# Tuning a nanobody against a pyridoxamine 5'-phosphate oxidase domain

How do you cover an oily patch of protein when charged side chains stand all around it? This site mixes tryptophan, valine, leucine and proline with arginine and acidic residues, and burying a charge without a partner is costly. The target is a putative pyridoxamine 5'-phosphate oxidase domain-containing protein from a Rhodospirillaceae bacterium, and the binder is a nanobody.

Target sequence: MPDSDQSVTPGAMSETQLMKFLARGEVCRVSCLDDDGWPYAAPVWHAYEDGGLYLVGREEARWAHYMSRNPQVFACIDTVVEPNKVLIKGLAEIIETPNIGGKWVPIARRMATRYLGPDGPTYLEPTMNDPRWLIFIRPESIKTWTGNFSRLQ

Starting nanobody: QVQLVESGGGLVQAGGSLRLSCAASGRLSRNSTTGWFRQAPGKEREFVAVVRQRNGSPDYAHSVKGRFTISRDNAKNTVYLQMNSLKPEDTAVYYCAVLEFLFAPGILRYWGQGTQVTVSS

This is the structural model for those sequences.
Amino acid sequence: MPDSDQSVTPGAMSETQLMKFLARGEVCRVSCLDDDGWPYAAPVWHAYEDGGLYLVGREEARWAHYMSRNPQVFACIDTVVEPNKVLIKGLAEIIETPNIGGKWVPIARRMATRYLGPDGPTYLEPTMNDPRWLIFIRPESIKTWTGNFSRLQ
Amino acid sequence: QVQLVESGGGLVQAGGSLRLSCAASGRLSRNSTTGWFRQAPGKEREFVAVVRQRNGSPDYAHSVKGRFTISRDNAKNTVYLQMNSLKPEDTAVYYCAVLEFLFAPGILRYWGQGTQVTVSS
Repeated sequence: MPDSDQSVTPGAMSETQLMKFLARGEVCRVSCLDDDGWPYAAPVWHAYEDGGLYLVGREEARWAHYMSRNPQVFACIDTVVEPNKVLIKGLAEIIETPNIGGKWVPIARRMATRYLGPDGPTYLEPTMNDPRWLIFIRPESIKTWTGNFSRLQ
Repeated sequence: QVQLVESGGGLVQAGGSLRLSCAASGRLSRNSTTGWFRQAPGKEREFVAVVRQRNGSPDYAHSVKGRFTISRDNAKNTVYLQMNSLKPEDTAVYYCAVLEFLFAPGILRYWGQGTQVTVSS
């Protein structure tokens, strides 16, 4: 197999690269099985902590209801421009069913900062009395890719 | 796309009342939360009051609870903020805002241009 040139070197992420990538607030495309056994996918925020993905969902979120009935999930986190991909096969654990003021709150604040910037928690504040799911996806496997496309930027 | 038009701001003496209106042009999802934020000079923007499209339930910042009332007229797609017992500390630019799809990409945050409320002593 020929070596890649120095501008493109695809391969698995190191643990440091993985943690940096997952901290960036890229969209997580999570998939699960609906009640008829068909794939259902949703774009969501995530927080990679404690070795897996936390998801926070509004009470009516279809994906949360499906995961409560079938825990098999797959998550894809990637970018448009960079060749960075994280693929997670895992099992959803319902940490908390919809509630107000539970463990989801500090996680949601960290998510809001990551995805919306320093003012993110301000936008979350008026919605704190909306009940939320807290779901944890425990990975069974994590596959990653990264490449160096810096000259394309 | 949703446009927000605020009205009703102005100058009022302490202890007085004002009613702000926010008319939305366009349909809001059932999962949206609409309401008001304010920003006084030199201060960070802060939450004032919101009302949920889904069930009409309101929430208020601690500093205005009991003095301000938010309400919604679904037929007019309009949210009102009744501000009573106004204090000089309520002086700020008041912004109408709609928030949708938190915890998902493409969060829709619509802001009006703001309306000045000035409470004189």

Every structure and every effect on binding here comes from computation, with no experiment behind it. Each round applies one or more swaps to the baseline, the best design so far. Residues are numbered sequentially along each chain, without an antibody numbering scheme, and CDR1, CDR2 and CDR3 are the nanobody's binding loops.

1. Does the nanobody bind better with T33N in CDR1? No, predicted binding is worse. The original threonine only grazes the target's Thr127, and with asparagine the complex cannot be modelled confidently. Such a faint contact does little to explain the setback.

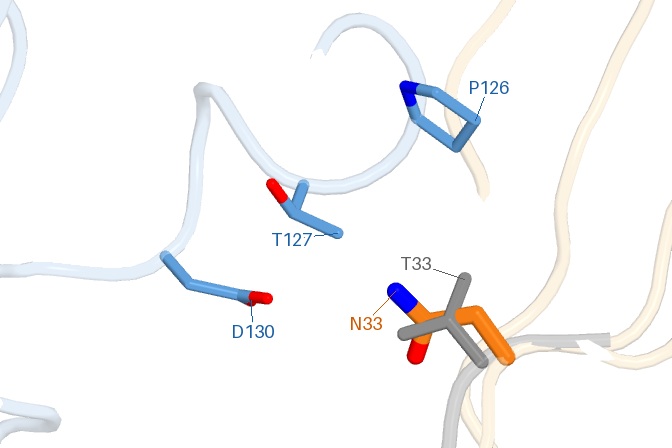
T33N near the target's Pro126, Thr127 and Asp130, with the old side chain gray, the new one orange and target residues blue. Each close-up shows one of several predicted models, with close polar atoms joined by dashes; some don't hold up in repeat predictions, and the text doesn't count them.

2. Would L102D and F103W in CDR3 give a firmer hold? No, the predicted hold is weaker, and no reliable pose emerges. In the baseline, Leu102 rests on the target's Leu124 and Thr127. Phe103 makes a backbone hydrogen bond with target Trp45 and nestles among that residue, Val56, Ala108, Met111, Leu124 and Arg132. A charge beside this mostly oily pocket, or a larger ring inside it, could be responsible.

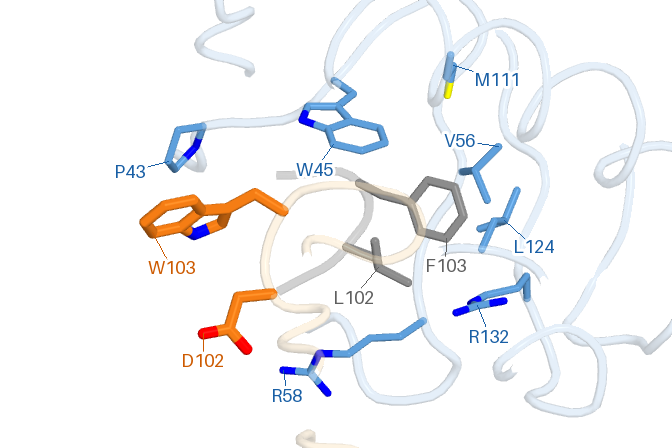
L102D and F103W laid onto the earlier pose, near target Trp45, Val56, Met111 and Leu124.

3. Do P105L and G106I in CDR3 hurt or help? They help predicted binding, and both join the baseline. The pose shifts: Pro105 lay against the target's Val27, Pro43 and Val44, whereas Leu105 takes up Trp45, Val56 and Ala108. Ile106 reaches target Leu124 and Thr127, where glycine had no lasting contact. The binder's Phe103 gives up Val56 and Ala108, and its Leu102 leaves Thr127, while its Leu99 gains Pro126 and its Phe101 gains Arg58 and Thr127. The two branched side chains plausibly cover the oily surface better, though their contributions cannot be separated.

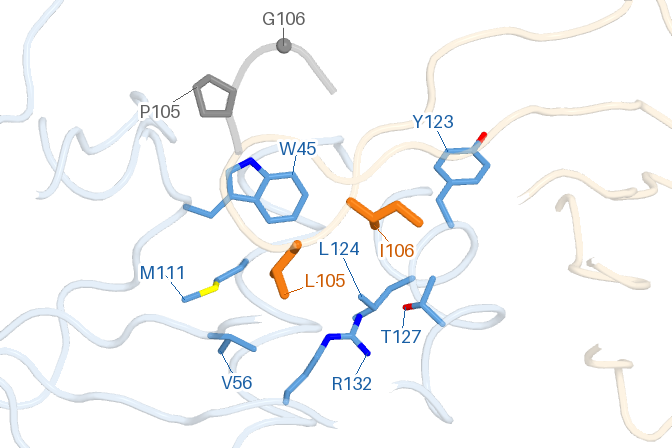
P105L and G106I, with the old binder laid onto the new pose, near target Trp45, Val56, Leu124 and Thr127.

4. Is binding better with D59E in CDR2 plus L102I and L105G in CDR3? No, it is predicted to be worse. Glu59 keeps the hydrogen bond to the target's Asn129, and position 102 has no lasting contact with either side chain. Gly105, however, only brushes target Trp45 and loses Val56 and Ala108, and the binder's Phe37 and Leu99 slip off Pro126. Emptying the leucine's pocket is the likeliest cause.

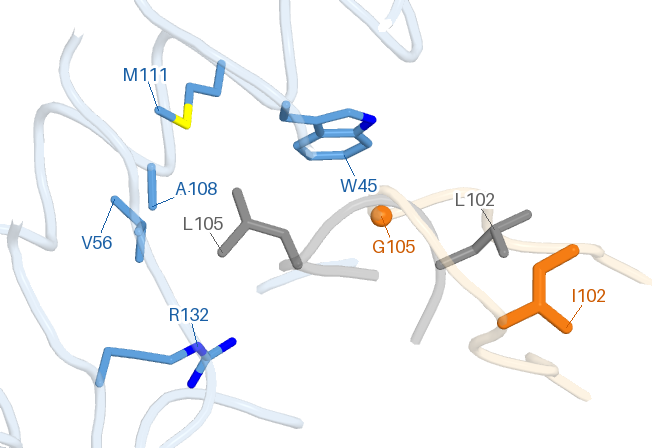
L105G and L102I near target Trp45, Val56 and Ala108.

5. With R52K in CDR2 and F103D in CDR3, would the nanobody hold on more firmly? No, less firmly in the model. Lys52 preserves the salt bridge to the target's Asp130. Phe103 now lies on target Val27 and Pro43, and its aspartate replacement sits against Trp63 instead, a poor partner for a negative charge. The binder's Glu44 also comes close to the target's similarly charged Asp119. Any of these changes could contribute.

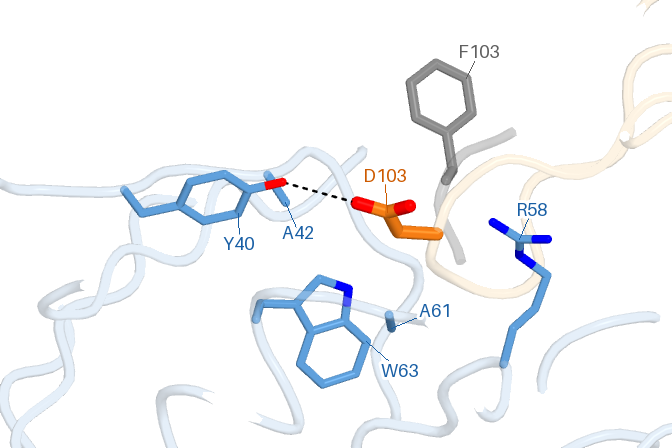
F103D, with the old binder laid onto the new pose, near target Arg58, Ala61 and Trp63.

6. Do V50I in CDR2 and F101K and F103H in CDR3 hurt or help? They hurt predicted binding badly, leaving no trustworthy pose. Val50 was touching the target's Pro126, Phe101 its Arg58 and Thr127, and Phe103 its Val27 and Pro43. A lysine beside Arg58 would bring two positive charges together, which is one possible explanation.

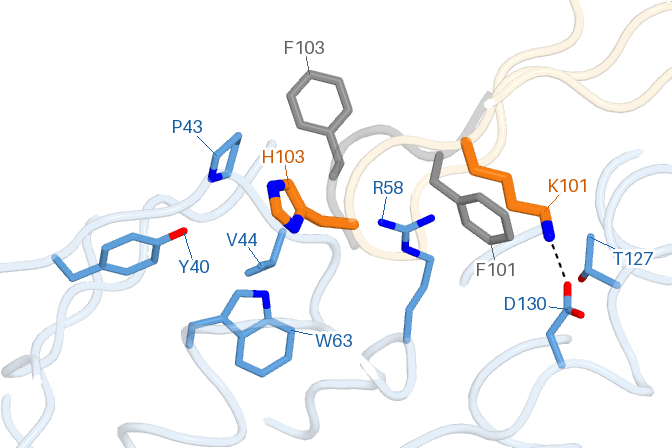
F101K and F103H near target Pro43, Arg58 and Thr127.

7. Does the nanobody bind better with R52E in CDR2 and L99E and F103Y in CDR3? No, the prediction is far worse, and the binder's placement becomes uncertain. Glu52 would turn the salt bridge with target Asp130 into a repulsion, and Glu99 would put a charge where leucine covers target Pro126. Both look more disruptive than adding a hydroxyl to the ring at 103, but none is tested alone.

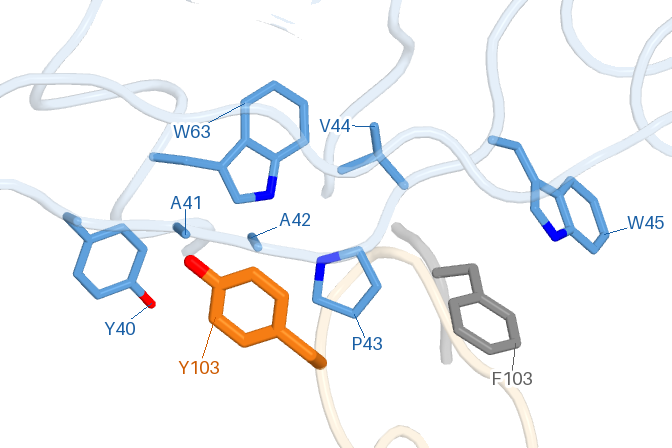
F103Y laid onto the earlier pose, near target Pro43, Val44 and Trp63.

8. Would T33H in CDR1, V50F in CDR2 and F101E in CDR3 tighten the hold? Yes, the computed hold is firmer, and all three enter the baseline. Thr33 had no persistent contact in this pose, but His33 leans on the target's Thr127 and hydrogen-bonds to Asp130. Phe50 offers target Pro126 an aromatic face, often a good match for a proline ring. Glu101 gives up Thr127 but stays against Arg58, now with a complementary charge. The credit belongs to the trio.

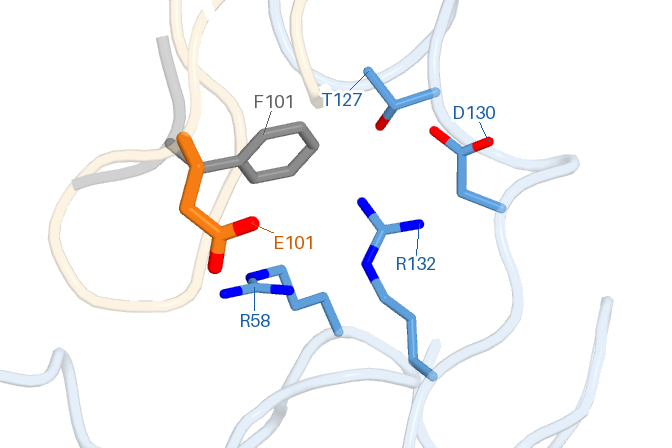
F101E among target Arg58, Thr127, Asp130 and Arg132.

9. Does R52K alone hurt or help? It hurts, according to the model. This CDR2 lysine still forms a salt bridge with the target's Asp130, and the binder's Arg54 even gains one with Glu60, so the contacts do not explain the drop. Arginine's flat, branched tip may simply engage a carboxylate better than lysine's single amine.

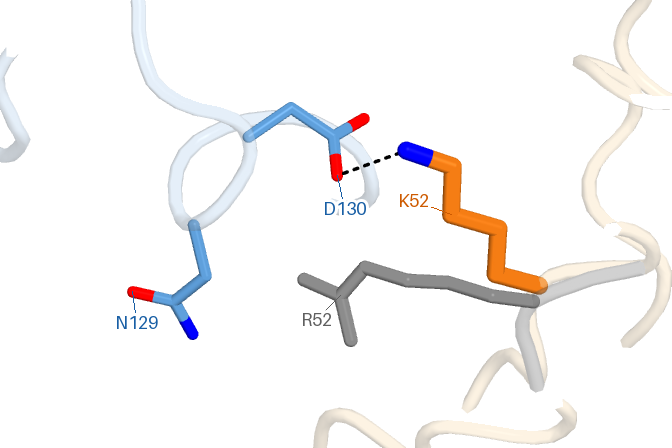
R52K beside target Asn129 and Asp130.

10. Is binding better with D59S in CDR2 and F103Y and A104W in CDR3? No, it is computed to be worse. Ser59 trades the hydrogen bond with target Asn129 for one to the backbone of Pro126, while Tyr103 stays on Pro43. Trp104 keeps alanine's contacts with target Val44 and Trp63, adds Ala61, and hydrogen-bonds to the backbone of Pro43. Meanwhile the binder's Phe37 loses Pro126. The new contacts may not repay the losses.

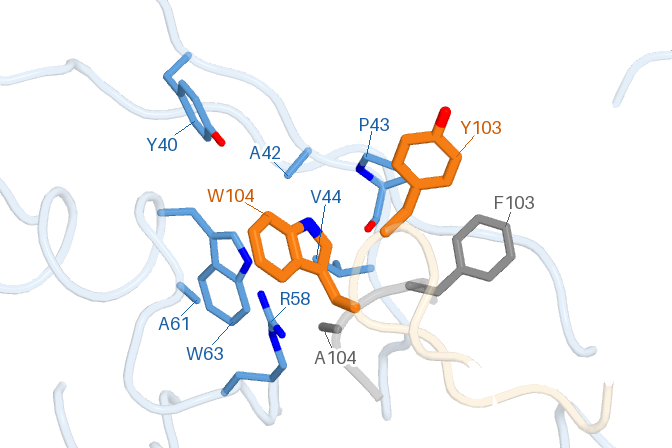
A104W and F103Y near target Pro43, Val44, Ala61 and Trp63.

11. Would F50L in CDR2 and F103H in CDR3 make the grip firmer? No, the predicted grip is much weaker, with no convincing arrangement of the pair. Both swaps remove a phenyl ring from a target proline, Pro126 for position 50 and Pro43 for position 103. This round cannot say which matters more.

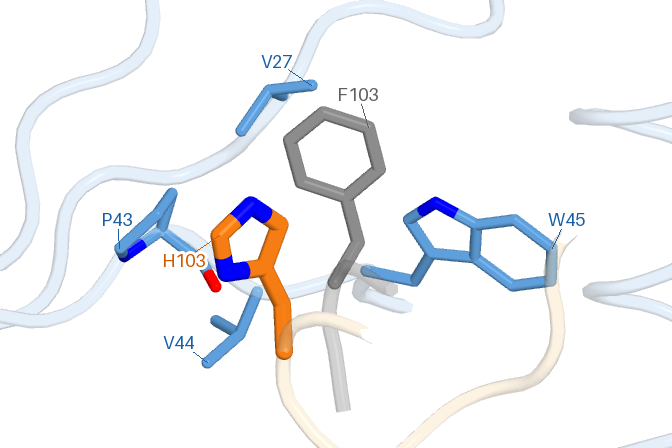
F103H near target Val27, Pro43, Val44 and Trp45.

12. Do R30Y in CDR1 and L99A and E101P in CDR3 hurt or help? They hurt severely in the prediction, and the model cannot settle on a pose. Arg30 had no regular target contact to lose. Alanine shortens the side chain that reached target Pro126, while proline removes the acid beside Arg58 and constrains the backbone. The two CDR3 swaps are therefore the more natural suspects.

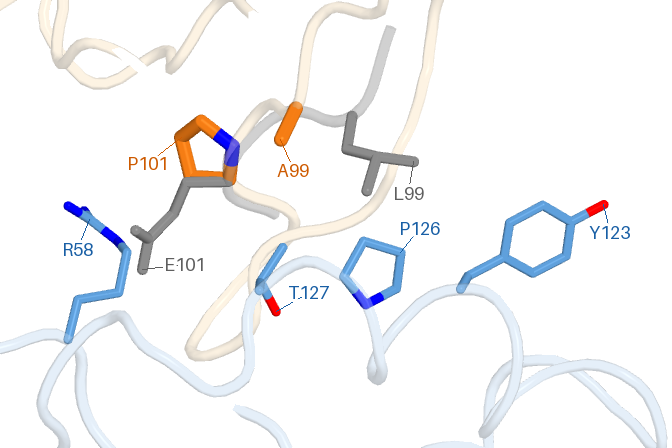
E101P and L99A near target Arg58, Tyr123, Pro126 and Thr127.

13. Does the nanobody bind better with F103H alone? No, predicted binding is about the same, so phenylalanine stays. Histidine only skims the target's Pro43, and the binder's Asp59 sits less snugly on Asn129. The phenyl ring at this CDR3 position seems dispensable in the current pose, which points toward F50L, alone or in combination, as the trouble in round 11.

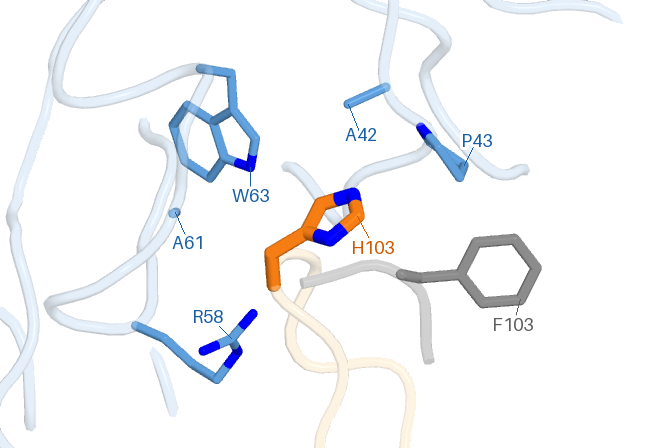
F103H, with the old binder laid onto the new pose, near target Pro43, Arg58 and Trp63.

14. With F50Y in CDR2 and L108Y in CDR3, would the hold be firmer? No, it is predicted to be far weaker. Tyr50 remains on the target's Pro126, but Tyr108 loses the contact leucine made with target Tyr123. The binder's Phe37 also leaves Pro126, and new contacts from its Leu99 to Tyr123 and its Phe103 to Arg58 and Ala61 apparently fail to compensate. Either tyrosine might be unsettling the fit.

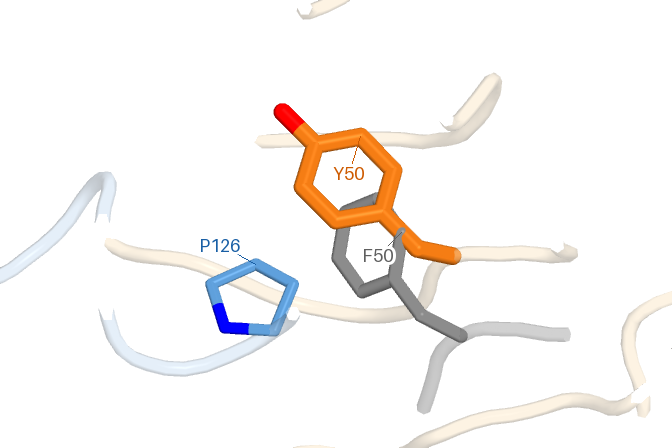
F50Y beside target Pro126.

15. Does L102D alone hurt or help? It helps predicted binding and joins the baseline. Leu102 in CDR3 no longer had a stable partner, and aspartate lightly touches the target's Arg58. Replacing an idle oily group with a negative charge near an arginine may be enough. Round 2 included the same swap, but alongside F103W and at a stage when the leucine still lay on the target.

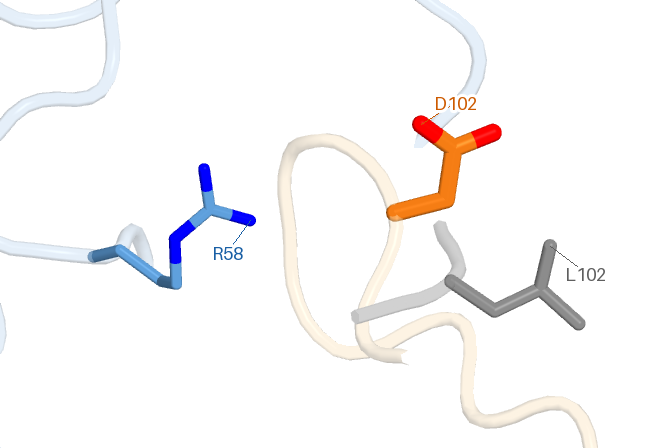
L102D beside target Arg58.

16. Is binding better with R109Q in CDR3? No, it is modelled as about the same, and arginine is retained. Both side chains lie against the target's Tyr123, suggesting that this contact does not need a positive charge.

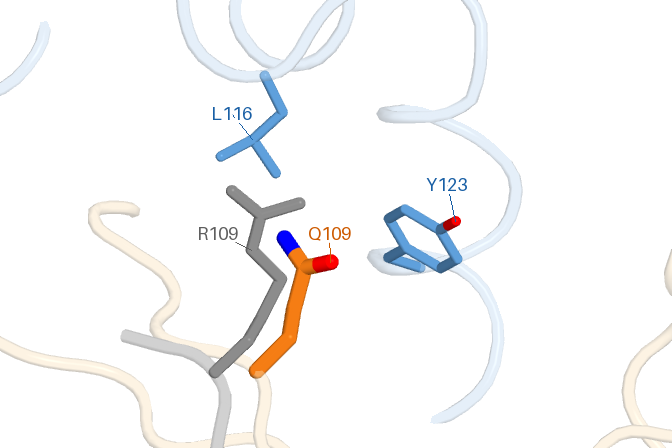
R109Q near target Leu116 and Tyr123.

17. Would R52K give this baseline a firmer hold? No, the predicted hold is weaker. As in round 9, the CDR2 salt bridge to target Asp130 survives. Seeing the drop in two backgrounds strengthens the inference that arginine's shape matters along with its charge.

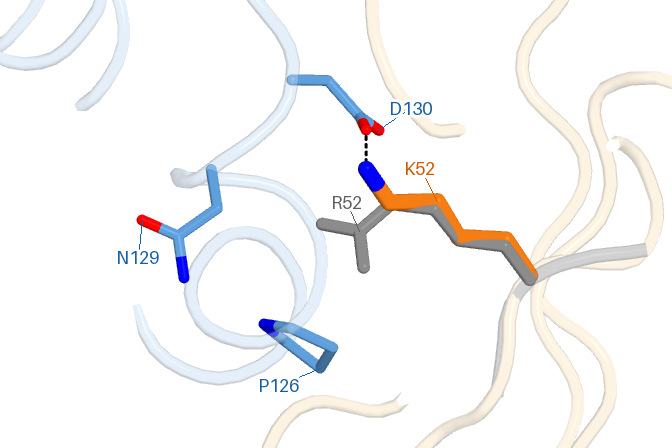
R52K near target Pro126, Asn129 and Asp130.

18. Do R52T in CDR2 and L105D in CDR3 hurt or help? They hurt greatly in the model, which yields no dependable pose. Threonine cannot form a salt bridge with target Asp130, and aspartate would bring a charge into the pocket of Trp45, Val56 and Ala108. Either could be costly.

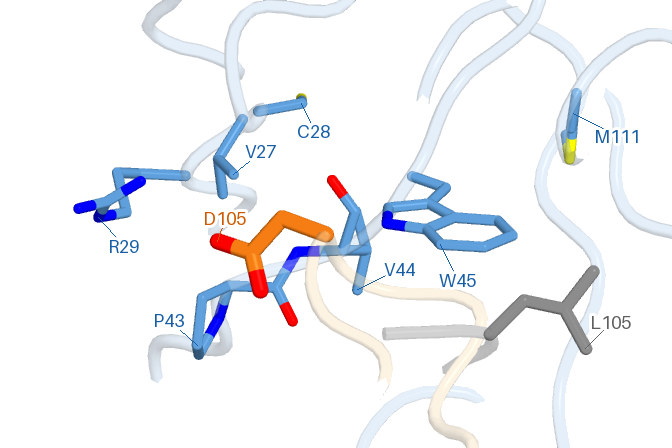
R52T's partner swap L105D laid onto the earlier pose, near target Pro43, Val44, Trp45 and Met111.

The best design is the baseline from round 15, carrying T33H, V50F, F101E, L102D, P105L and G106I. It is predicted to bind far better than the starting nanobody, although confidence in its interface is only moderate.

Final nanobody: QVQLVESGGGLVQAGGSLRLSCAASGRLSRNSHTGWFRQAPGKEREFVAFVRQRNGSPDYAHSVKGRFTISRDNAKNTVYLQMNSLKPEDTAVYYCAVLEEDFALIILRYWGQGTQVTVSS

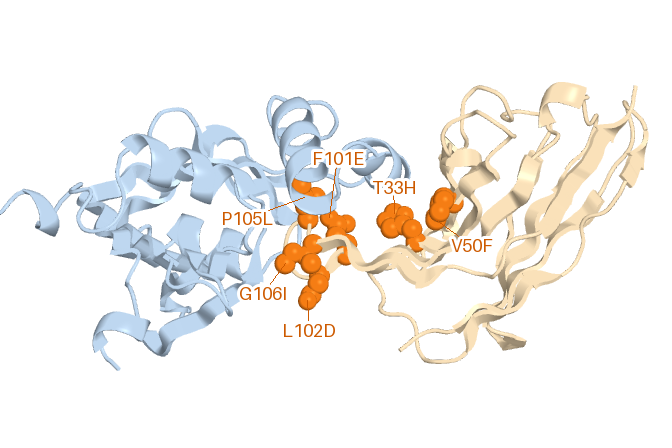
The whole final complex, with the target pale blue, the binder pale orange and the side chains that differ from the start as orange spheres.

So what does this target want? The predictions favor branched, oily side chains in CDR3. The binder's Leu105 fills the pocket of Trp45, Val56 and Ala108, and in the final model its Ile106 and Ile107 also lie on Trp45. A second nonpolar patch centers on the target's Pro126, covered by the binder's Phe37, Phe47, Phe50 and Leu99. Several of these preferences come from combined swaps, so they are less certain position by position.

Around those patches, the predictions favor matched polar groups. The binder's Arg52 and His33 engage target Asp130, its Asp59 hydrogen-bonds to Asn129, and its Arg54 pairs with Glu60. Acids at binder positions 101 and 102 face target Arg58, and Glu101 also forms a salt bridge with Arg132, despite sitting near the negative Asp130. There is some freedom at 103, which tolerates histidine, and at 109, which tolerates glutamine.

The clearest thing to avoid, by these predictions, is replacing Arg52, even with lysine. Designs that shrink or charge Leu99 or Leu105, or trade Phe50 for leucine or tyrosine, also fare poorly, though always in company with other swaps.